# Designing a minibinder against a mycobacterial polyketide cyclase

The target is a polyketide cyclase from Mycobacterium, or possibly one domain of it.

Target sequence: MILTADRQIAASPAAVWELLVDLDAWPKWGPTIRGARLDEPHTELGLHATGMVQTSLLVSAPFEVTEFDPGRSWAWKVAGVPATRHRVDPVGDGARVSMSVPWWAAPYLTVCSIAVRRIDAMLTGA

The starting binder is a helical miniprotein of 66 residues: MKIVSKMSEEDKENFKKYLMGFSSSADLLEELFDGSKALILANGLTEEEYQEMKKDAIELYKELKQ

A model of the two together, with the target as the first chain:
Amino acid sequence: MILTADRQIAASPAAVWELLVDLDAWPKWGPTIRGARLDEPHTELGLHATGMVQTSLLVSAPFEVTEFDPGRSWAWKVAGVPATRHRVDPVGDGARVSMSVPWWAAPYLTVCSIAVRRIDAMLTGA
Amino acid sequence: MKIVSKMSEEDKENFKKYLMGFSSSADLLEELFDGSKALILANGLTEEEYQEMKKDAIELYKELKQ
């Protein structure tokens, strides 16, 4: 069972996707993220890319990208634990962004809900 | 622990790691469940399933922290 928070956004799917894969943007929409970096030699997010994410609790954790479908979705493990799956789908002239977690991480849905709202605000000013 | 006993061994291990890494206290974990309730129910869980999930998670968290 996978649990999802989503939001329809009046912006192109490409614009949403750019925010999802730009590590410098993650702290702007991810309420639990203070920063992130990729391990060398990775220069961009991609399948099996690794790095470190800094959380709001001042804890750094290693991550690995476990799913990557360019322009559509990516997912990761953080500290060895399956974490969020991020997805964007075209809807008319706009997009739907979705963030999903395993059911046993259900309380993280509030974080996902905030994140999709922030992405909308960043792109549309709402 | 009805929901925990139905989980696969892999899911149980991931659940334990999630609980220990996600929350710094049982009270915070409870607050996070309370704040997520509407979203969890919107994903198709019944009120009873939600309460069982919340109870099992808090009980397991307290066991792991001791």
């Amino acid at each position: 069972m996978i649990l999802t928070a989503d939001r329809q956004i009046a912006a192109s799917p490409a614009a949403v996707w750019e925010l999802l894969v730009d590590l410098d943007a993650w702290p702007k929409w991810g309420p639990t993220i203070r920063g992130a970096r990729l391990d060398e030699p990775h220069t961009e997010l991609g399948l099996h890319a690794t790095g470190m994410v800094q959380t709001s609790l001042l804890v750094s954790a290693p991550f690995e990208v476990t799913e990557f479908d360019p322009g559509r979705s990516w997912a990761w493990k953080v500290a060895g634990v399956p974490a969020t799956r991020h997805r964007v789908d075209p809807v008319g002239d706009g997009a739907r962004v979705s963030m999903s977690v395993p059911w046993w991480a259900a309380p993280y849905l509030t974080v996902c809900s905030i994140a999709v709202r922030r992405i909308d605000a960043m792109l549309t000013g709402a | 622990m009805k929901i925990v006993s139905k989980m696969s061994e892999e899911d149980k291990e991931n659940f334990k790691k999630y609980l220990m890494g996600f929350s710094s206290s049982a009270d915070l974990l409870e607050e996070l469940f309370d704040g997520s309730k509407a979203l969890i129910l919107a994903n198709g869980l019944t009120e009873e399933e939600y309460q069982e999930m919340k109870k099992d998670a808090i009980e397991l968290y307290k066991e792991l922290k001791q």

The site centres on the target's W103, W104 and A105 loop and the helix that follows, from A106 to S113. Its N-terminal residues and a strand carrying V81 and P82 lie alongside. All structures and binding effects here come from computation, not experiment. Each variant is built from, and compared with, the best design so far, called the incumbent. Mutations always refer to the binder.

## F33H

Is there any binding benefit from F33H?

Prediction: None. It is expected to be a large liability.

In the incumbent, F33 in helix 3 rests against target P107. Aromatic rings pair well with proline, and the smaller, more polar histidine may be a poor substitute. The variant has no reliable pose, so its contacts are unknown. F33 stays.

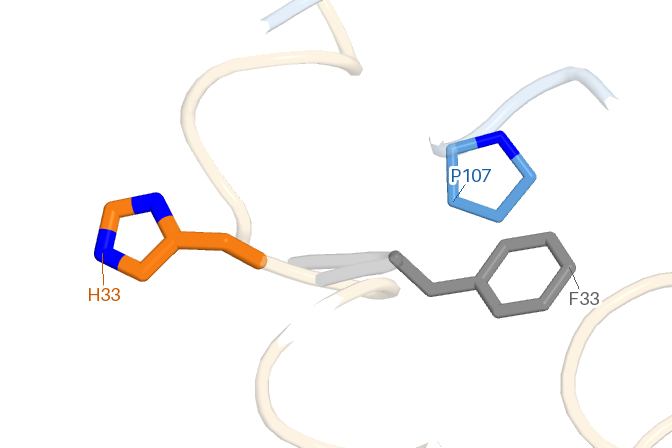
F33H near target P107, with the variant laid onto the earlier pose, the old side chain gray, the new one orange and the target blue. The close-ups each come from a single predicted structure, whose polar contacts are dashed; the text follows the consensus of the predictions, so the two can differ.

## F15I, F22M and S36E

How do F15I, F22M and S36E affect recognition of the target?

Prediction: Modelled recognition suffers badly.

In helix 2, F15 lies against target W104, and F22 against P107 and Y108. In helix 3, S36 hydrogen-bonds to target T110 and the backbone of P107. The variant removes both rings and puts a long, charged side chain in serine's place. No dependable pose emerges, and no single mutation can be blamed. None is kept.

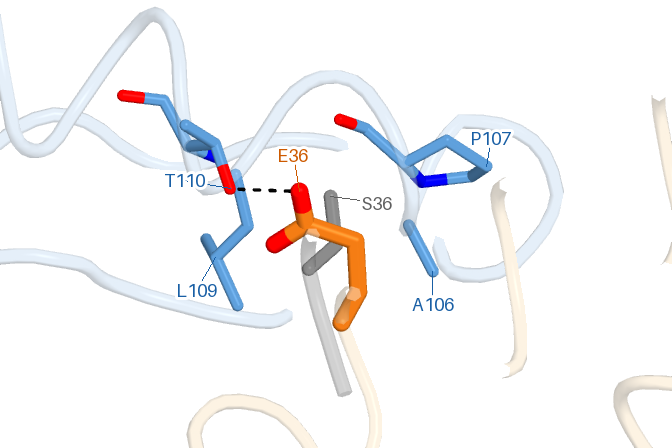
S36E beside target A106, P107, L109 and T110.

## Y18F

What does Y18F do to binding?

Prediction: It greatly enhances computed binding.

Y18, in helix 2, touches target W104, A105 and P107 and hydrogen-bonds to the backbone of A105. Phenylalanine gives up that bond, keeps the packing and also reaches Y108. Burying a hydroxyl means stripping away its water, and in these greasy surroundings the bond may not repay the cost. This variant becomes the incumbent.

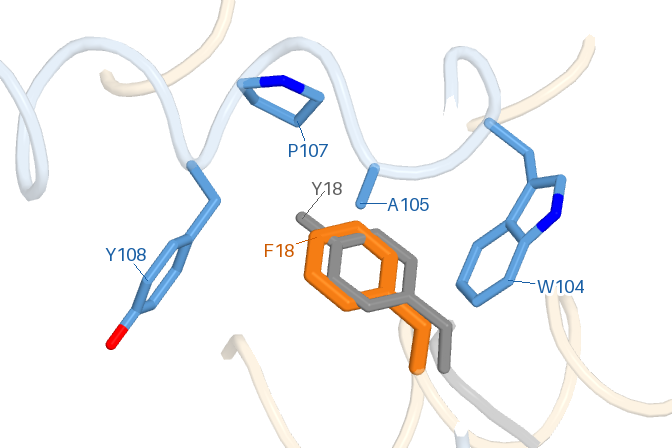
Y18F with target W104, A105, P107 and Y108.

## G21N, S36N and L39I

Do G21N, S36N and L39I bring any binding benefit?

Prediction: None. Together they are a large predicted liability.

Binder position 21 still only grazes target L57, and position 39 still meets L109. N36 retains hydrogen bonds to target P107 and T110 and adds packing against L109 and T110, while binder G35 loses its backbone bond to T110. Crowding is possible, but the contacts do not single out a cause. The incumbent stands.

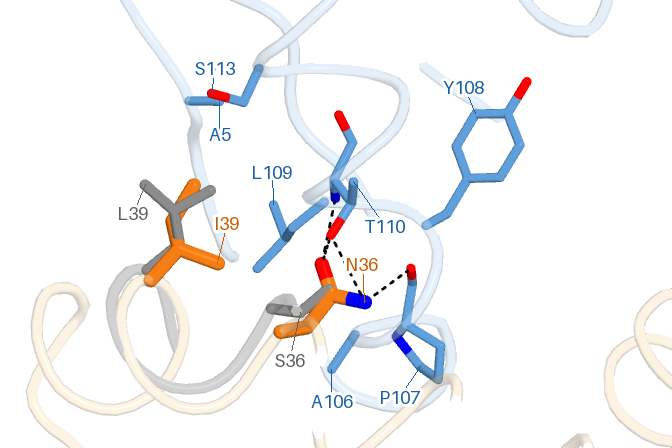
S36N and L39I near target A106, P107, L109, T110 and S113.

## L29G

What effect does L29G have on how well the binder recognises the target?

Prediction: Recognition falls sharply in the model.

L29, in helix 3, only brushes target P107, and glycine makes no lasting contact. Binder L39 picks up target S113, but F18 and F22 both lose P107. Leucine may brace these neighbours, and glycine also tends to destabilise helices. L29 is retained.

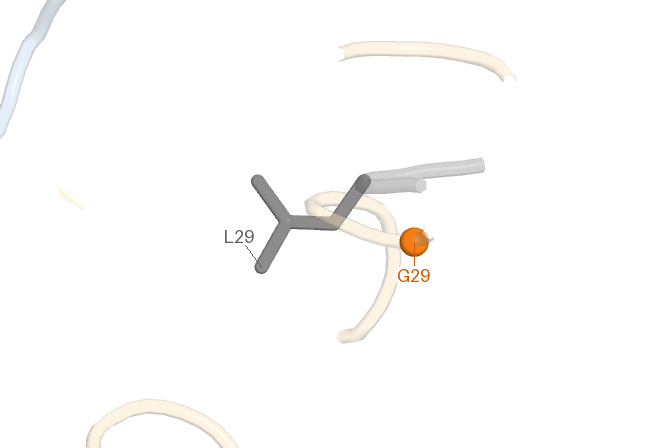
L29G, with the old binder laid onto the new pose and no target residue close enough to draw.

## M7I

Explain what M7I does to binding.

Prediction: It severely impairs modelled binding.

From the loop after helix 1, M7 spans target W103 and W104. Isoleucine reaches only W103. Binder D11 gains a hydrogen bond to W103, but F18 loses target Y108, and F22 loses both P107 and Y108. A long, flexible methionine probably fits the tryptophan pair better than a short, branched chain. M7 stays.

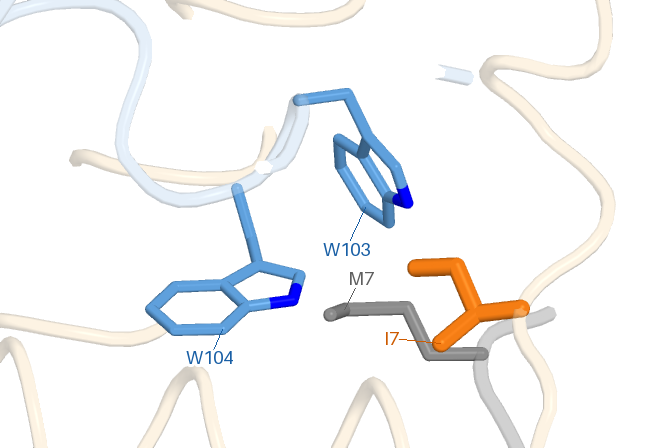
M7I beside target W103 and W104.

## F15L

Any binding benefit from F15L?

Prediction: No benefit and no harm are expected.

Leucine sits against target W104 just as phenylalanine does. This suggests that the position needs hydrophobic bulk and can do without a ring. With nothing gained, the incumbent keeps F15.

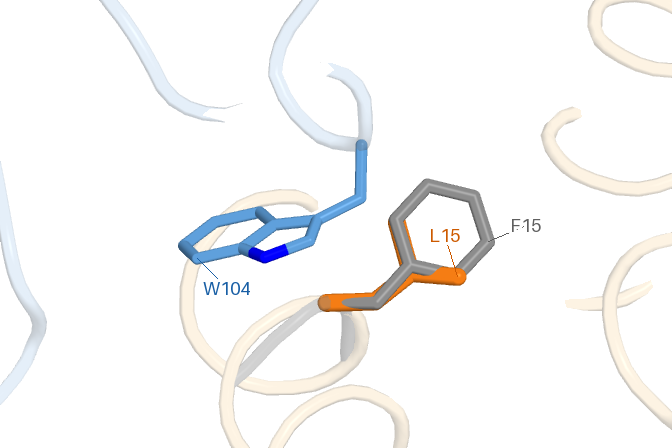
F15L against target W104.

## G21A

How does G21A change recognition of the target?

Prediction: Computed recognition suffers.

G21, in helix 2, makes glancing contact with target L57. Alanine skims both L57 and L58, and binder F22 now meets target L57 too. Alanine usually favours a helix, and no contact is lost, so the setback has no clear explanation. G21 remains.

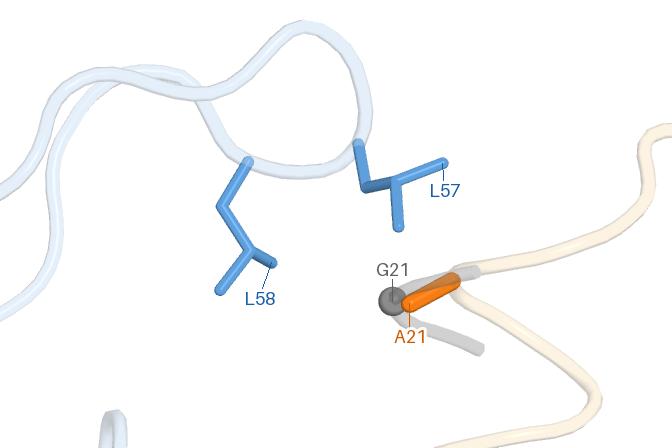
G21A near target L57 and L58.

## N14E

What happens to binding with N14E?

Prediction: Binding is expected to be much weaker.

N14, in helix 2, lies against target P82 and W104, as does its replacement. Binder D11 loses target W104, while F22 gains target L57. Glutamate's charge may sit poorly against this nonpolar patch, or repel nearby D11. The mutation is dropped.

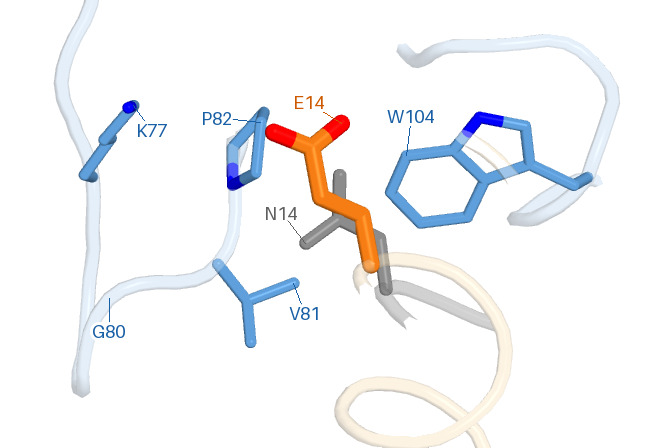
N14E among target K77, G80, V81, P82 and W104.

## F15I, F22L and F33I

Is any binding benefit gained from F15I, F22L and F33I?

Prediction: None. The set is a heavy liability in the model.

The original rings cover target W104, P107 and Y108. Their replacements are hydrophobic too, yet the binder finds no trustworthy pose. Losing so much flat surface at once may spoil the fit, though the individual effects cannot be separated. All three phenylalanines stay.

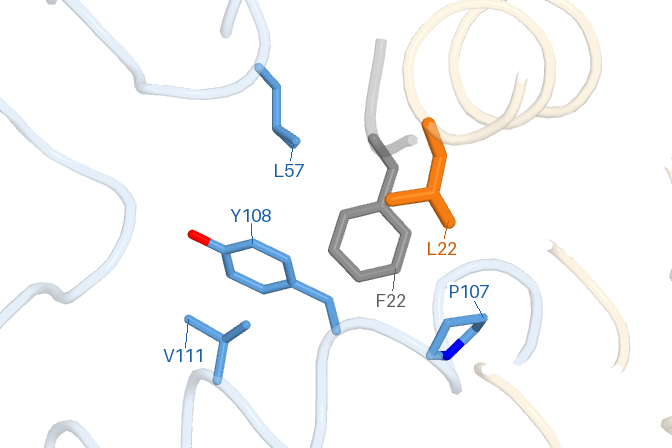
F22L near target L57, P107, Y108 and V111.

## I3W

What is the effect of I3W on target recognition?

Prediction: Modelled recognition improves.

I3, in helix 1, touches target W103. Tryptophan holds that contact and extends to target M1. The broad indole ring plausibly covers hydrophobic surface that isoleucine cannot reach. The new incumbent carries I3W along with Y18F.

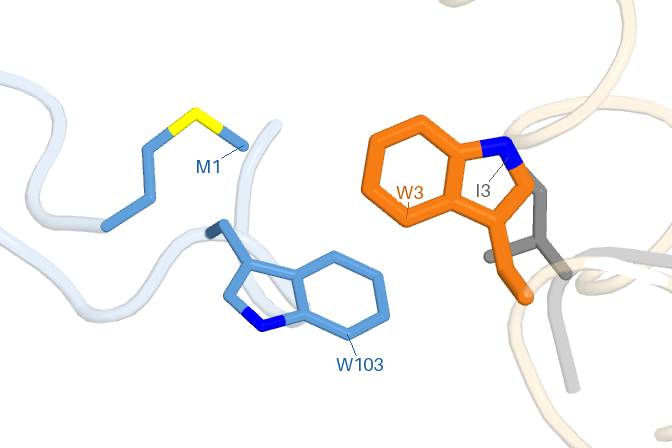
I3W with target M1 and W103.

## N14T

Explain how N14T affects binding.

Prediction: It strongly impairs computed binding.

In this incumbent, N14 contacts target V81, P82 and W104, whereas threonine keeps only P82. Binder F18 and S36 lose packing on target P107, and G35 loses its bond to T110, although L32 gains P107 and F33 gains A106. Threonine is neutral, so charge cannot be the only concern here, and asparagine's shape probably matters. N14 stays.

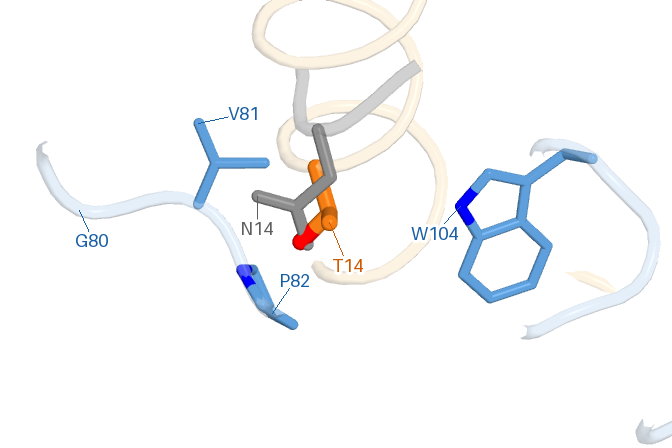
N14T beside target G80, V81, P82 and W104.

## G21F, F22K and F33Y

Do G21F, F22K and F33Y offer any binding benefit?

Prediction: No benefit, no harm. Expected binding is about the same.

F21 grazes target V81 instead of L57. K22 keeps target Y108 but not P107, while Y33 preserves the ring contact with P107. Binder F18 loses target Y108, and G35 loses its bond to T110. Gains and losses may cancel, but in this combination position 21 accepts bulk and position 22 needs no ring. The incumbent is unchanged.

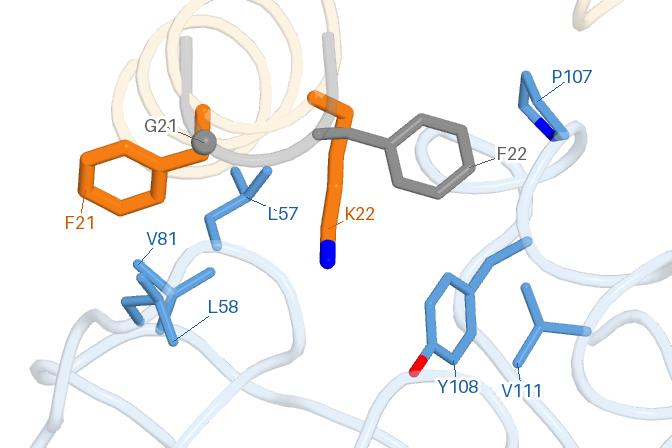
F22K and G21F near target L57, L58, V81, P107, Y108 and V111.

## S5D, L19M and A57L

How well does the binder recognise the target with S5D, L19M and A57L?

Prediction: Recognition improves in the model.

None of the original residues touches the target consistently, and neither does D5 in helix 1. M19 in helix 2, however, reaches target A105 and P107, and binder L57 in helix 4 meets W103 and W104. Binder F18 trades target P107 for V81, and G35 loses its bond to T110. The added hydrophobic packing is a likely explanation, though no mutation is tested alone. All three join the incumbent.

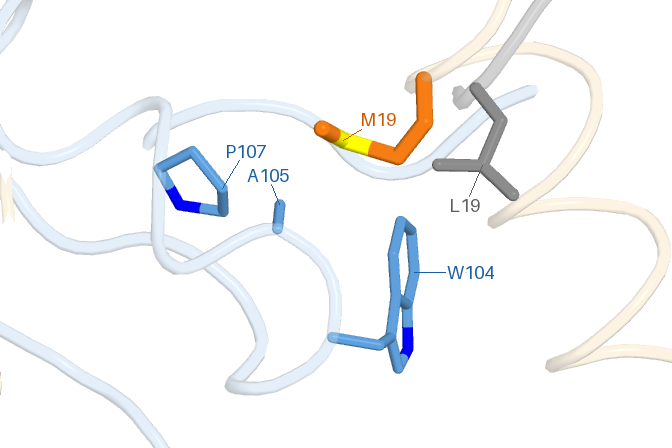
L19M with target W104, A105 and P107.

## N14I

What does N14I do to the binder's hold on the target?

Prediction: The modelled hold is far weaker.

Isoleucine touches target V81, P82 and W104, as asparagine does, but binder F18 loses V81 and W104. Like threonine, isoleucine branches close to the backbone, which may disturb how helix 2 settles. N14 is kept.

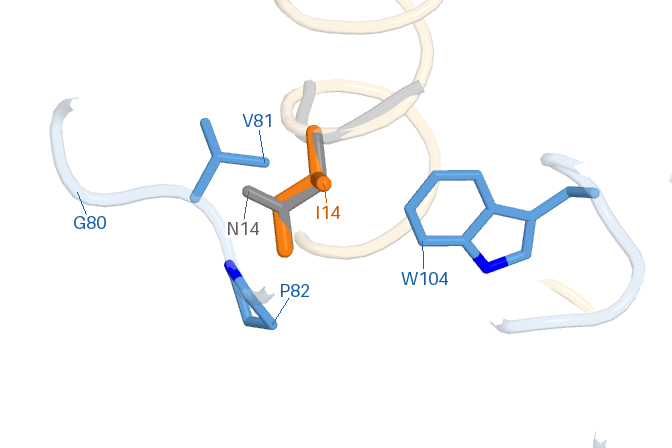
N14I against target G80, V81, P82 and W104.

## N14I, L29E and L32M

Is there a binding benefit from N14I, L29E and L32M together?

Prediction: None. The predicted liability is large.

I14 keeps asparagine's partners, and binder F18 again loses target V81 and W104. L29 packs against target P107 in this incumbent, but E29 does not, while M32 turns a light touch on P107 into packing. Binder G35 regains its bond to target T110, and M19 loses A105. N14I alone could account for the decline, so the other effects remain uncertain. The incumbent stands.

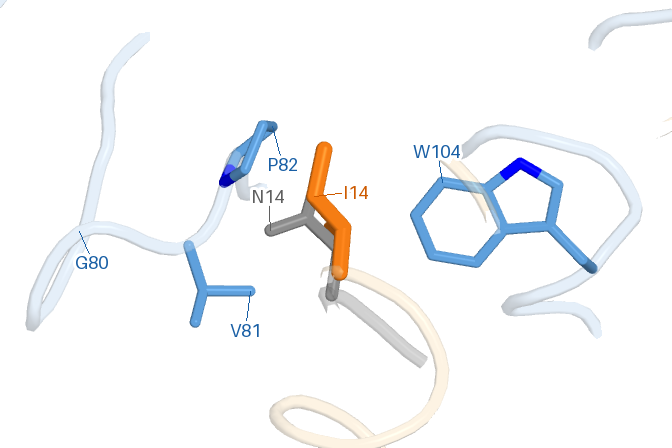
N14I with target G80, V81, P82 and W104.

## What this target wants

The best design carries I3W, S5D, Y18F, L19M and A57L. Its modelled interface is confident, and it is predicted to bind far better than the starting binder.

Final sequence: MKWVDKMSEEDKENFKKFMMGFSSSADLLEELFDGSKALILANGLTEEEYQEMKKDLIELYKELKQ

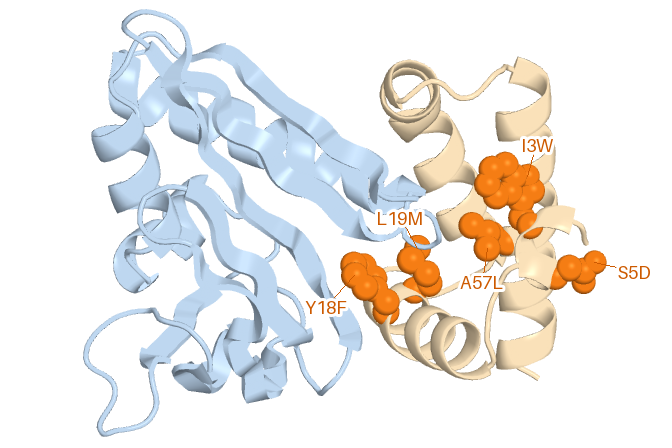
The whole final complex, with the target pale blue, the binder pale orange and side chains that differ from the start as orange spheres.

The predictions favour broad hydrophobic cover of target W103 and W104, supplied by binder W3, M7, F15, M53 and L57. A large ring suits position 3, methionine suits 7, and either phenylalanine or leucine serves at 15. Around target A105, P107 and Y108, they favour phenylalanine over tyrosine at binder position 18, supported by M19, F22, L29 and a six-membered ring at 33.

Polar residues have specific places. Binder N14, facing target V81, P82 and W104, outperforms every replacement tried. Binder S36 hydrogen-bonds to target P107 and T110 and is worth keeping, although it is only ever changed alongside other residues. Binder N43 bonds to the backbone of target T4, but is untested.

The predictions argue against isoleucine at binder position 7, glutamate, threonine or isoleucine at 14, alanine at 21, glycine at 29, histidine at 33, and replacing several interface rings with non-aromatic chains at once.